# Nanobody design against a bacterial DUF4224 domain-containing protein

Target sequence: MIATQVPDRRKPDAEQVSNSIHWHAMTAEQQLAFYRLQGYGYRLLFVRNLLSGPLAIIAQHAQLATISSAGELDLQPDIRLRA

Starting nanobody (VHH): QVQLQESGGGLVQAGGSLTLSCAVSGLTSSIAYNGWFRQAPGKEREFVAAIDTVFGNTYYTDSVKGRFTISRDNAKNTVFLQMNSLKPEDTAVYYCAAARLMRFNGPFRAERFQYWGQGTQVTVSS

Predicted complex (target, then binder):
Amino acid sequence: MIATQVPDRRKPDAEQVSNSIHWHAMTAEQQLAFYRLQGYGYRLLFVRNLLSGPLAIIAQHAQLATISSAGELDLQPDIRLRA
Amino acid sequence: QVQLQESGGGLVQAGGSLTLSCAVSGLTSSIAYNGWFRQAPGKEREFVAAIDTVFGNTYYTDSVKGRFTISRDNAKNTVFLQMNSLKPEDTAVYYCAAARLMRFNGPFRAERFQYWGQGTQVTVSS
Repeated sequence: MIATQVPDRRKPDAEQVSNSIHWHAMTAEQQLAFYRLQGYGYRLLFVRNLLSGPLAIIAQHAQLATISSAGELDLQPDIRLRA
Repeated sequence: QVQLQESGGGLVQAGGSLTLSCAVSGLTSSIAYNGWFRQAPGKEREFVAAIDTVFGNTYYTDSVKGRFTISRDNAKNTVFLQMNSLKPEDTAVYYCAAARLMRFNGPFRAERFQYWGQGTQVTVSS
């Protein structure tokens, strides 16, 4: 008999759940790049799914930047947030 | 939208020193690396040095380590290459370059750089 355990899920706030989803949507290269950037005040905002792969949208204070699926940082991305 | 203009090239005797400058203008906040490349007659453009704008790390090709120093004056948006102990094989056109994308691994190839100056001649006589 296999015992099935339902995970003990506390209800995290929407930001915590959103961050976990976005982290797991990144490639290994993006995760490594973001890991190096965390100590410099970068925060992961969300991941946008492009035909070329996931694009991580990050911010340092109010300044947007992106990490490509290959782990390349773009400090002045040509991105438009939804109006 | 980034413009680069080199200066400071010239003729110098072997063992001498020379400082190259690169004035950087336009959308300078987009730059992840500033770099220098050089091209001798009949050869491919080769990487010399780079400095990143995020961590402040410097990078050099092996043949110039200990002799060349790259630096950046952020207030003046100017990049410098101090060249000491010059050798005849350092003779080349030197190009200032800038890259938008930071890759945390891999070599500095010319294809990674989107913006280029017109070049300045450095000639090292024996």

The site spans a helical face of the target (Ala33, Arg36, Leu37, Tyr40), a strand (Gly71, Glu72, Leu73, Asp74) and the loop after it (Leu75, Gln76). Numbering is sequential along each chain, not an antibody scheme.

In the starting nanobody, CDR1 meets target Gln76 through Ser29 and Ser30. In CDR2, Val54 rests on target Leu75, and Phe55 on Arg36 and Tyr40. CDR3 follows the strand: Arg100 and Arg103 form salt bridges with target Asp74 and Glu72, Met102 pairs its backbone with Leu73, and Phe104 reaches the helix.

The structures here are computed models, so every effect on binding is a prediction, not a measurement. Each step makes substitutions in the incumbent, the best nanobody so far, and is compared with it.

## The target loop at Leu75 and Gln76

Step 1 makes I31L and T53I, and the variant is predicted to bind worse. Binder Ile31 and Thr53 only graze target Leu75 in the incumbent. Greasier or reshaped side chains might suit a leucine, but the variant cannot be placed reliably, so contacts do not explain the result. The starting design stays.

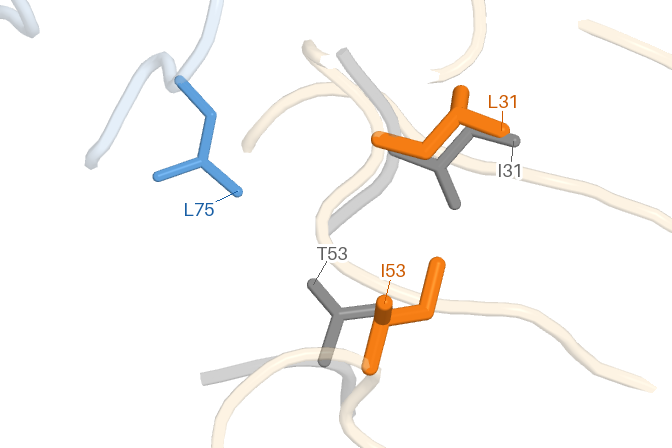
T53I and I31L near target Leu75, with the variant laid onto the earlier pose, old side chains in gray, new ones in orange and target residues in blue. Throughout, dashed lines are the polar contacts of just the one model drawn; only those that persist from model to model count as bonds in the text.

Step 2 combines S30N, F55E and R100Y. The predicted effect is negative, and the variant is dropped. Its position on the target is uncertain, but Tyr100 lacks the charge that pairs Arg100 with target Asp74, and Glu55 lacks the ring that lies against Arg36 and Tyr40. Either loss could matter, as could changing the serine beside target Gln76.

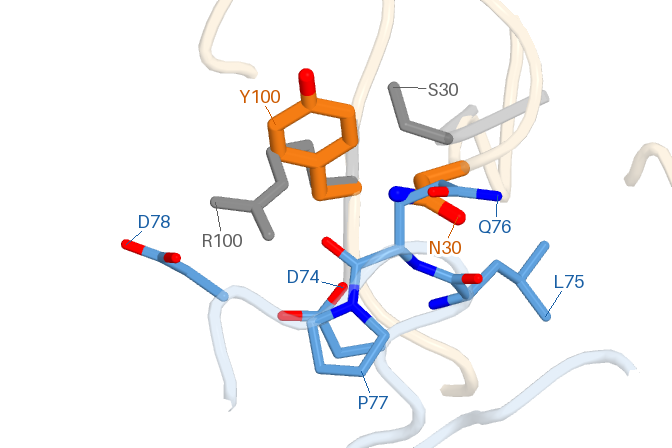
R100Y and S30N near target Asp74, Leu75 and Gln76, with the variant laid onto the earlier pose.

## The target strand and Arg36

With N57E and L101F, step 3 is expected to give a stronger binder. Binder Asn57 has no steady partner, whereas Glu57 forms a salt bridge with target Arg36. Phe101 keeps the leucine's contact with target Asp74 and extends to Glu72. Charge pairing and broader coverage of the strand are both plausible contributions, and both substitutions enter the incumbent.

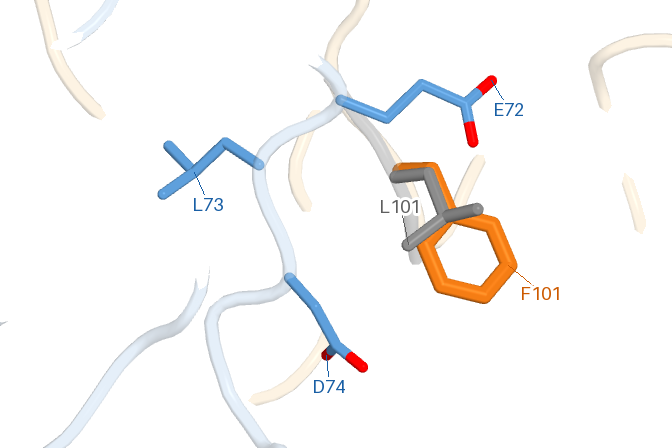
L101F beside target Glu72, Leu73 and Asp74.

Step 4 tries E57L, F101W and M102I, a set computed to be strongly unfavorable. No dependable binding arrangement emerges. Leu57 cannot form the salt bridge with target Arg36, Trp101 adds bulk over the strand, and Ile102 puts a branched side chain where the binder's backbone bonds to target Leu73. None is kept.

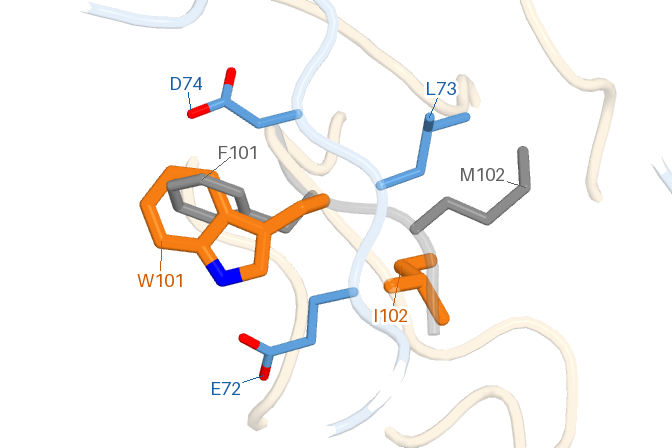
F101W and M102I beside target Glu72, Leu73 and Asp74.

Step 5 changes the same positions with E57S, F101T and M102I, and is predicted to bind much worse. The placement is again unreliable. Small polar residues at 57 and 101 fare no better than the hydrophobic ones, which casts suspicion on what the two steps share: the lost charge at 57 and isoleucine at 102. The incumbent stands.

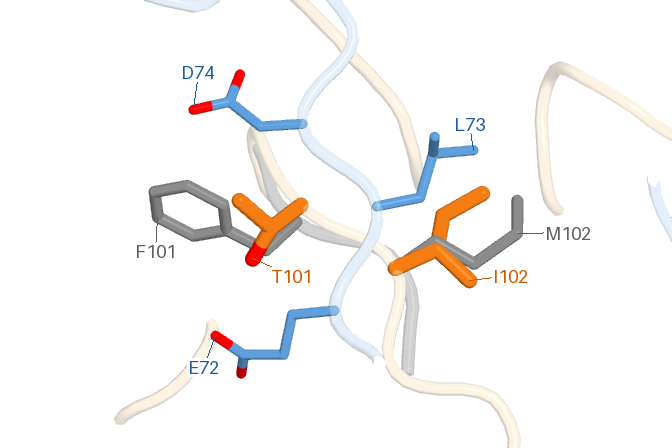
M102I and F101T beside target Glu72, Leu73 and Asp74.

## The hydrophobic patch between helix and strand

Step 6 introduces A32V, V54I and N105G, and the predicted effect is positive. Binder Ala32 only brushes target Leu75, while Val32 sits against both Leu73 and Leu75. Ile54 retains the valine's contact with target Leu75 and adds Leu37 and Tyr40. Modest growth appears to fill this nonpolar patch more fully. Binder position 105 has no steady contact either way.

CDR3 also shifts. Binder Phe104 leaves target Arg36 and gains Leu73, Met102 loses its packing against Leu73, and Arg103 gives up its Glu72 salt bridge while meeting Ala70 and Gly71. All three substitutions carry forward.

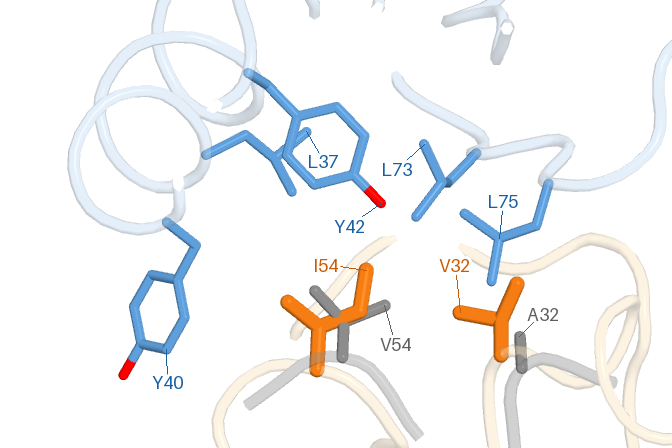
V54I and A32V among target Leu37, Tyr40, Leu73 and Leu75.

Step 7, I54L with F55Y, is expected to yield a far weaker binder. Both side chains lose their packing against target Leu37. New hydrogen bonds do form, from the backbone of binder Leu54 to target Tyr40 and from Tyr55 to the backbone of Arg36 and Leu37. They seem a poor exchange for a close nonpolar fit, and the incumbent is retained.

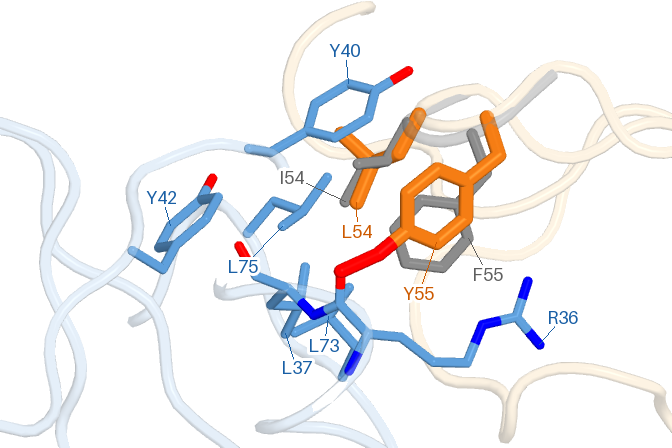
I54L and F55Y near target Arg36, Leu37, Tyr40 and Leu75.

Step 8 brings I31R, T53N and F55I, which together are computed to be highly unfavorable. Binder Ile55 touches only target Tyr40, where the phenylalanine also covers Arg36 and Leu37, and neighboring Ile54 loses Tyr40. Arg31 merely skims target Gln76, Asn53 finds no steady partner, and binder Ser29 loses its hydrogen bond to Gln76. Reduced coverage of the helix is a likely contributor. The set is discarded.

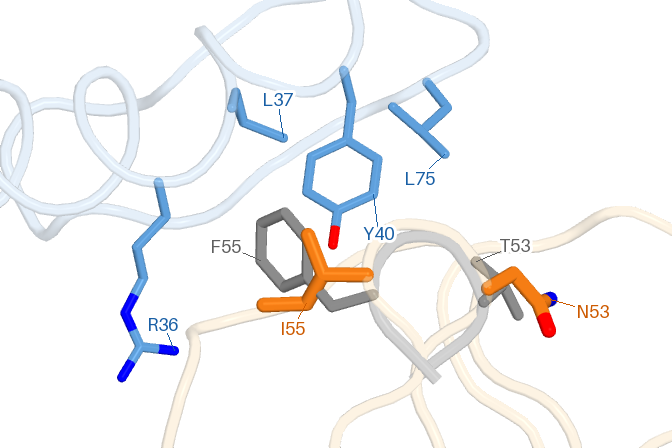
F55I and T53N near target Arg36, Leu37, Tyr40 and Leu75.

In step 9, I54F and F104I are predicted to make binding much worse. Binder Phe54 contacts target Leu37 and Leu73 but abandons Tyr40 and Leu75. Ile104 leaves target Leu73 and lies wholly on the helix, against Ala33, Arg36 and Leu37. Both positions remain hydrophobic, suggesting that shape matters here as well as greasiness. The incumbent is unchanged.

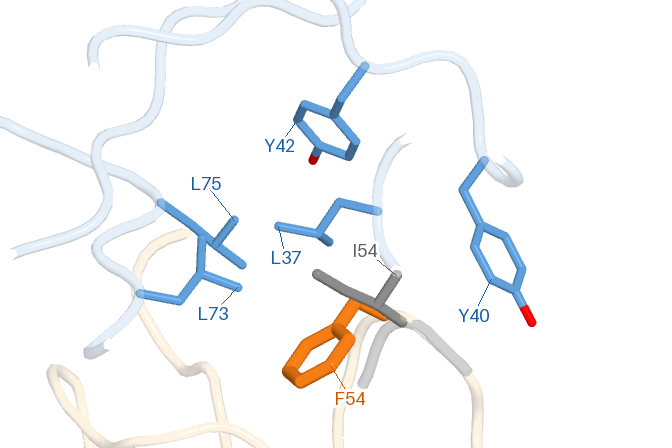
I54F among target Leu37, Tyr40, Leu73 and Leu75.

## The charged edges of the site

Step 10 pairs F101I with R112K and is predicted to bind better. Binder Arg112 hardly reaches target Glu72, but Lys112 forms a salt bridge with it, supplying a charged partner missing since step 6. Ile101 covers target Glu72 and Asp74, whereas Phe101 by now touches only Asp74. Elsewhere, binder Leu27 meets target Gln76 as Ser29 loses its hydrogen bond there, and Arg103 leaves target Ala70. The pair joins the incumbent, with their separate contributions unresolved.

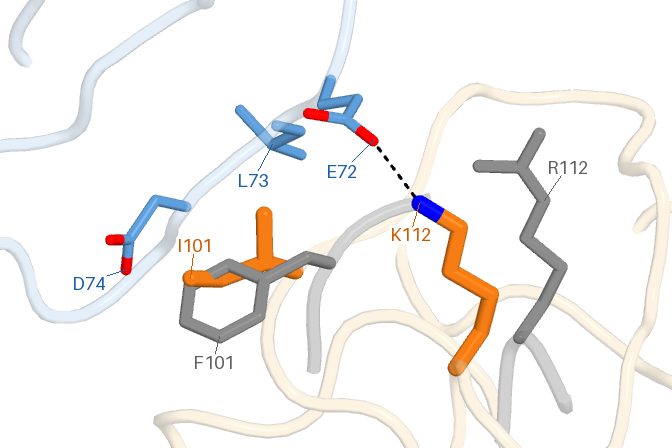
F101I and R112K beside target Glu72, Leu73 and Asp74.

For step 11, V32Y and E57T, the predicted effect is negative. Binder Thr57 loses the salt bridge with target Arg36. Tyr32 still touches target Leu73 and Leu75, but its bulk may displace CDR3: Phe104 moves from target Leu37 and Leu73 to Arg36, and Arg100 loses its hydrogen bond to the Gln76 backbone. Binder Arg103 gains one to the backbone of target Ala70. Neither substitution is adopted.

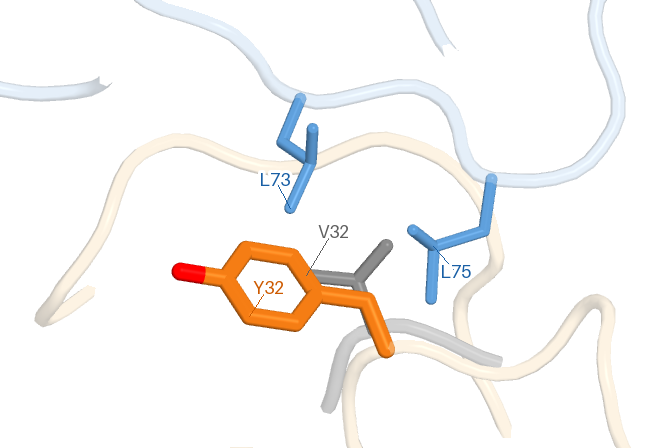
V32Y against target Leu73 and Leu75.

Step 12 applies F55H, E57L and R100N, and a much weaker binder is expected. The salt bridges to target Arg36 and Asp74 both disappear, with Leu57 making no steady contact and the short Asn100 only grazing the target. His55 hydrogen-bonds to the backbone of target Arg36 but loses Leu37, while binder Ile54 loses target Leu75. Charge pairing and nonpolar fit probably both suffer, and the incumbent remains.

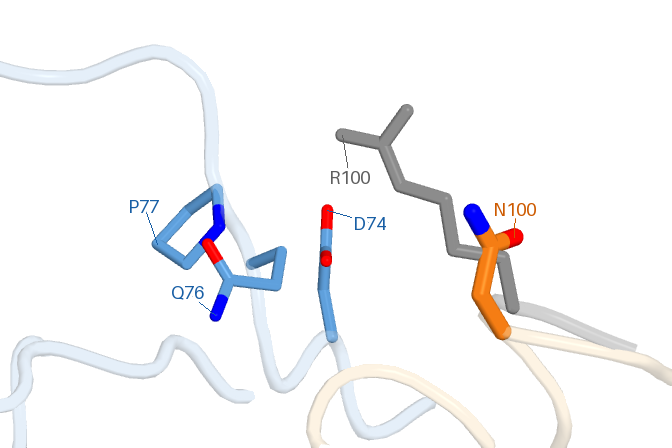
R100N near target Asp74, Gln76 and Pro77.

R103H and K112F, in step 13, are computed to be very unfavorable. Binder Phe112 has no steady contact in place of the lysine's salt bridge to target Glu72. His103 hydrogen-bonds to that glutamate but loses Gly71, and binder Val32 loses target Leu73. A mostly neutral histidine is probably inadequate compensation for removing the positive charges beside an acidic residue. The pair is set aside.

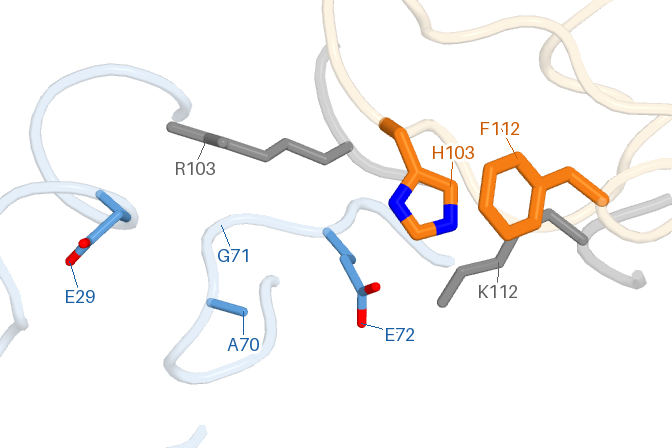
R103H and K112F near target Ala70, Gly71 and Glu72.

## CDR1 and CDR3 around target Leu73 and Asp74

Step 14 makes V32I, R100N and F104Y, with a large negative predicted effect. The model does not settle on a trustworthy complex. As in step 12, Asn100 removes the charge facing target Asp74. Ile32 and the hydroxyl of Tyr104 could also crowd the leucine patch, although no contacts confirm this. The incumbent holds.

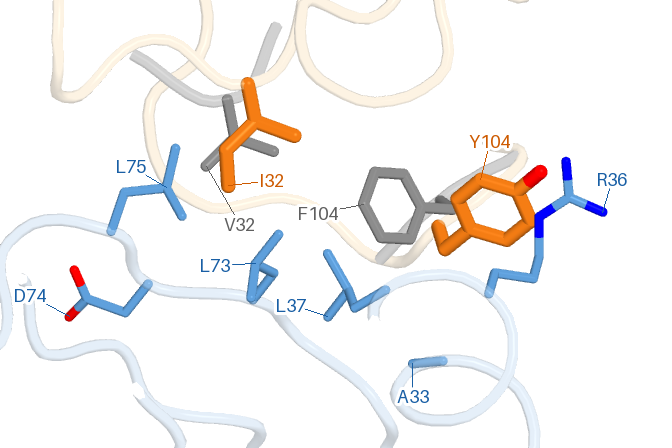
F104Y and V32I near target Leu37, Leu73 and Leu75.

Step 15 tests V32A and I101T and is predicted to bind far worse. Binder Ala32 keeps target Leu75 but no longer reaches Leu73, and Arg103 loses target Gly71. Thr101 actually gains a hydrogen bond to target Glu72 and a contact with Leu73. The penalty may come from the space left at 32 or from burying a polar group at 101. Both substitutions are dropped.

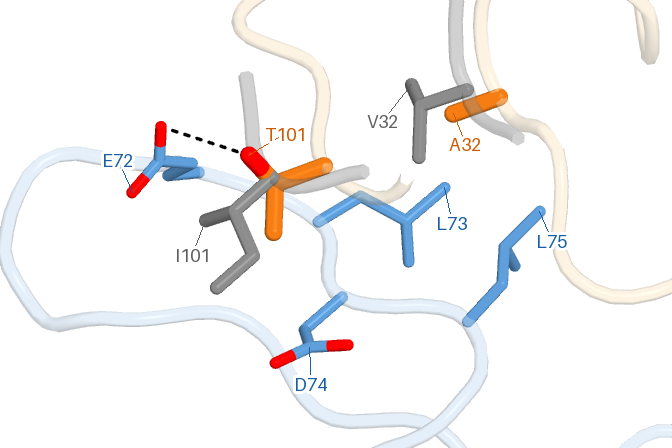
I101T and V32A along target Glu72, Leu73, Asp74 and Leu75.

With R100K and F104L, step 16 is predicted to bind about as well as the incumbent, which stays. Binder Lys100 reproduces the arginine's salt bridge to target Asp74 and its hydrogen bond to the Gln76 backbone, suggesting that either long cation can serve. Leu104 only lightly touches the leucines that Phe104 rests on, at no apparent net cost. At target Gln76, binder Ser29 regains its hydrogen bond and Leu27 loses contact.

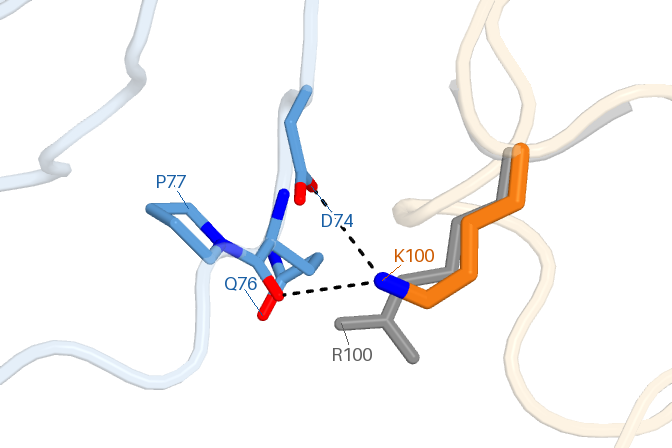
R100K near target Asp74, Gln76 and Pro77.

Step 17 installs V32W and M102W, and the variant is expected to be a much weaker binder. No reliable pose is found. Both positions adjoin target Leu73, so the large indole rings may obstruct the close approach needed for backbone pairing with the strand. Neither is kept.

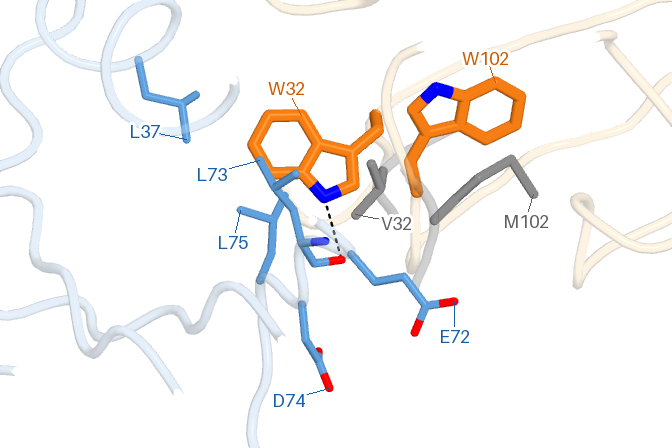
V32W and M102W near target Leu37, Leu73 and Leu75.

## The assembled interface

The best design overall comes from step 10 and carries A32V, V54I, N57E, L101I, N105G and R112K relative to the start. It is predicted to bind far better than the starting nanobody, and its interface is modeled with confidence.

Final nanobody: QVQLQESGGGLVQAGGSLTLSCAVSGLTSSIVYNGWFRQAPGKEREFVAAIDTIFGETYYTDSVKGRFTISRDNAKNTVFLQMNSLKPEDTAVYYCAAARIMRFGGPFRAEKFQYWGQGTQVTVSS

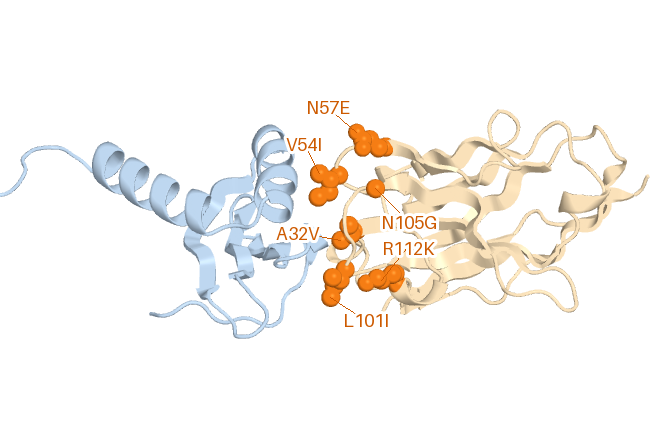
The whole final complex, with the target in pale blue, the binder in pale orange and side chains that differ from the start as orange spheres.

## What the target wants from a binder

The predictions favor a closely fitted hydrophobic center with complementary charges around it. Because substitutions come in groups, the preferences at individual positions are inferences.

Target Leu37, Tyr40, Leu73 and Leu75 are best covered by binder Val32, Ile54 and Phe55, with phenylalanine or possibly leucine at 104. Along the strand, the models favor a nonpolar residue such as isoleucine at binder 101, and Met102 with its backbone bonded to target Leu73.

The favored charges are binder Glu57 opposite target Arg36, arginine or lysine at 100 opposite target Asp74, and Lys112 opposite target Glu72, with binder Arg103 alongside.

The predictions argue against removing those charges, placing large aromatics at binder 32, 54 or 102, replacing the ring at 55, or trading nonpolar fit for extra hydrogen bonds.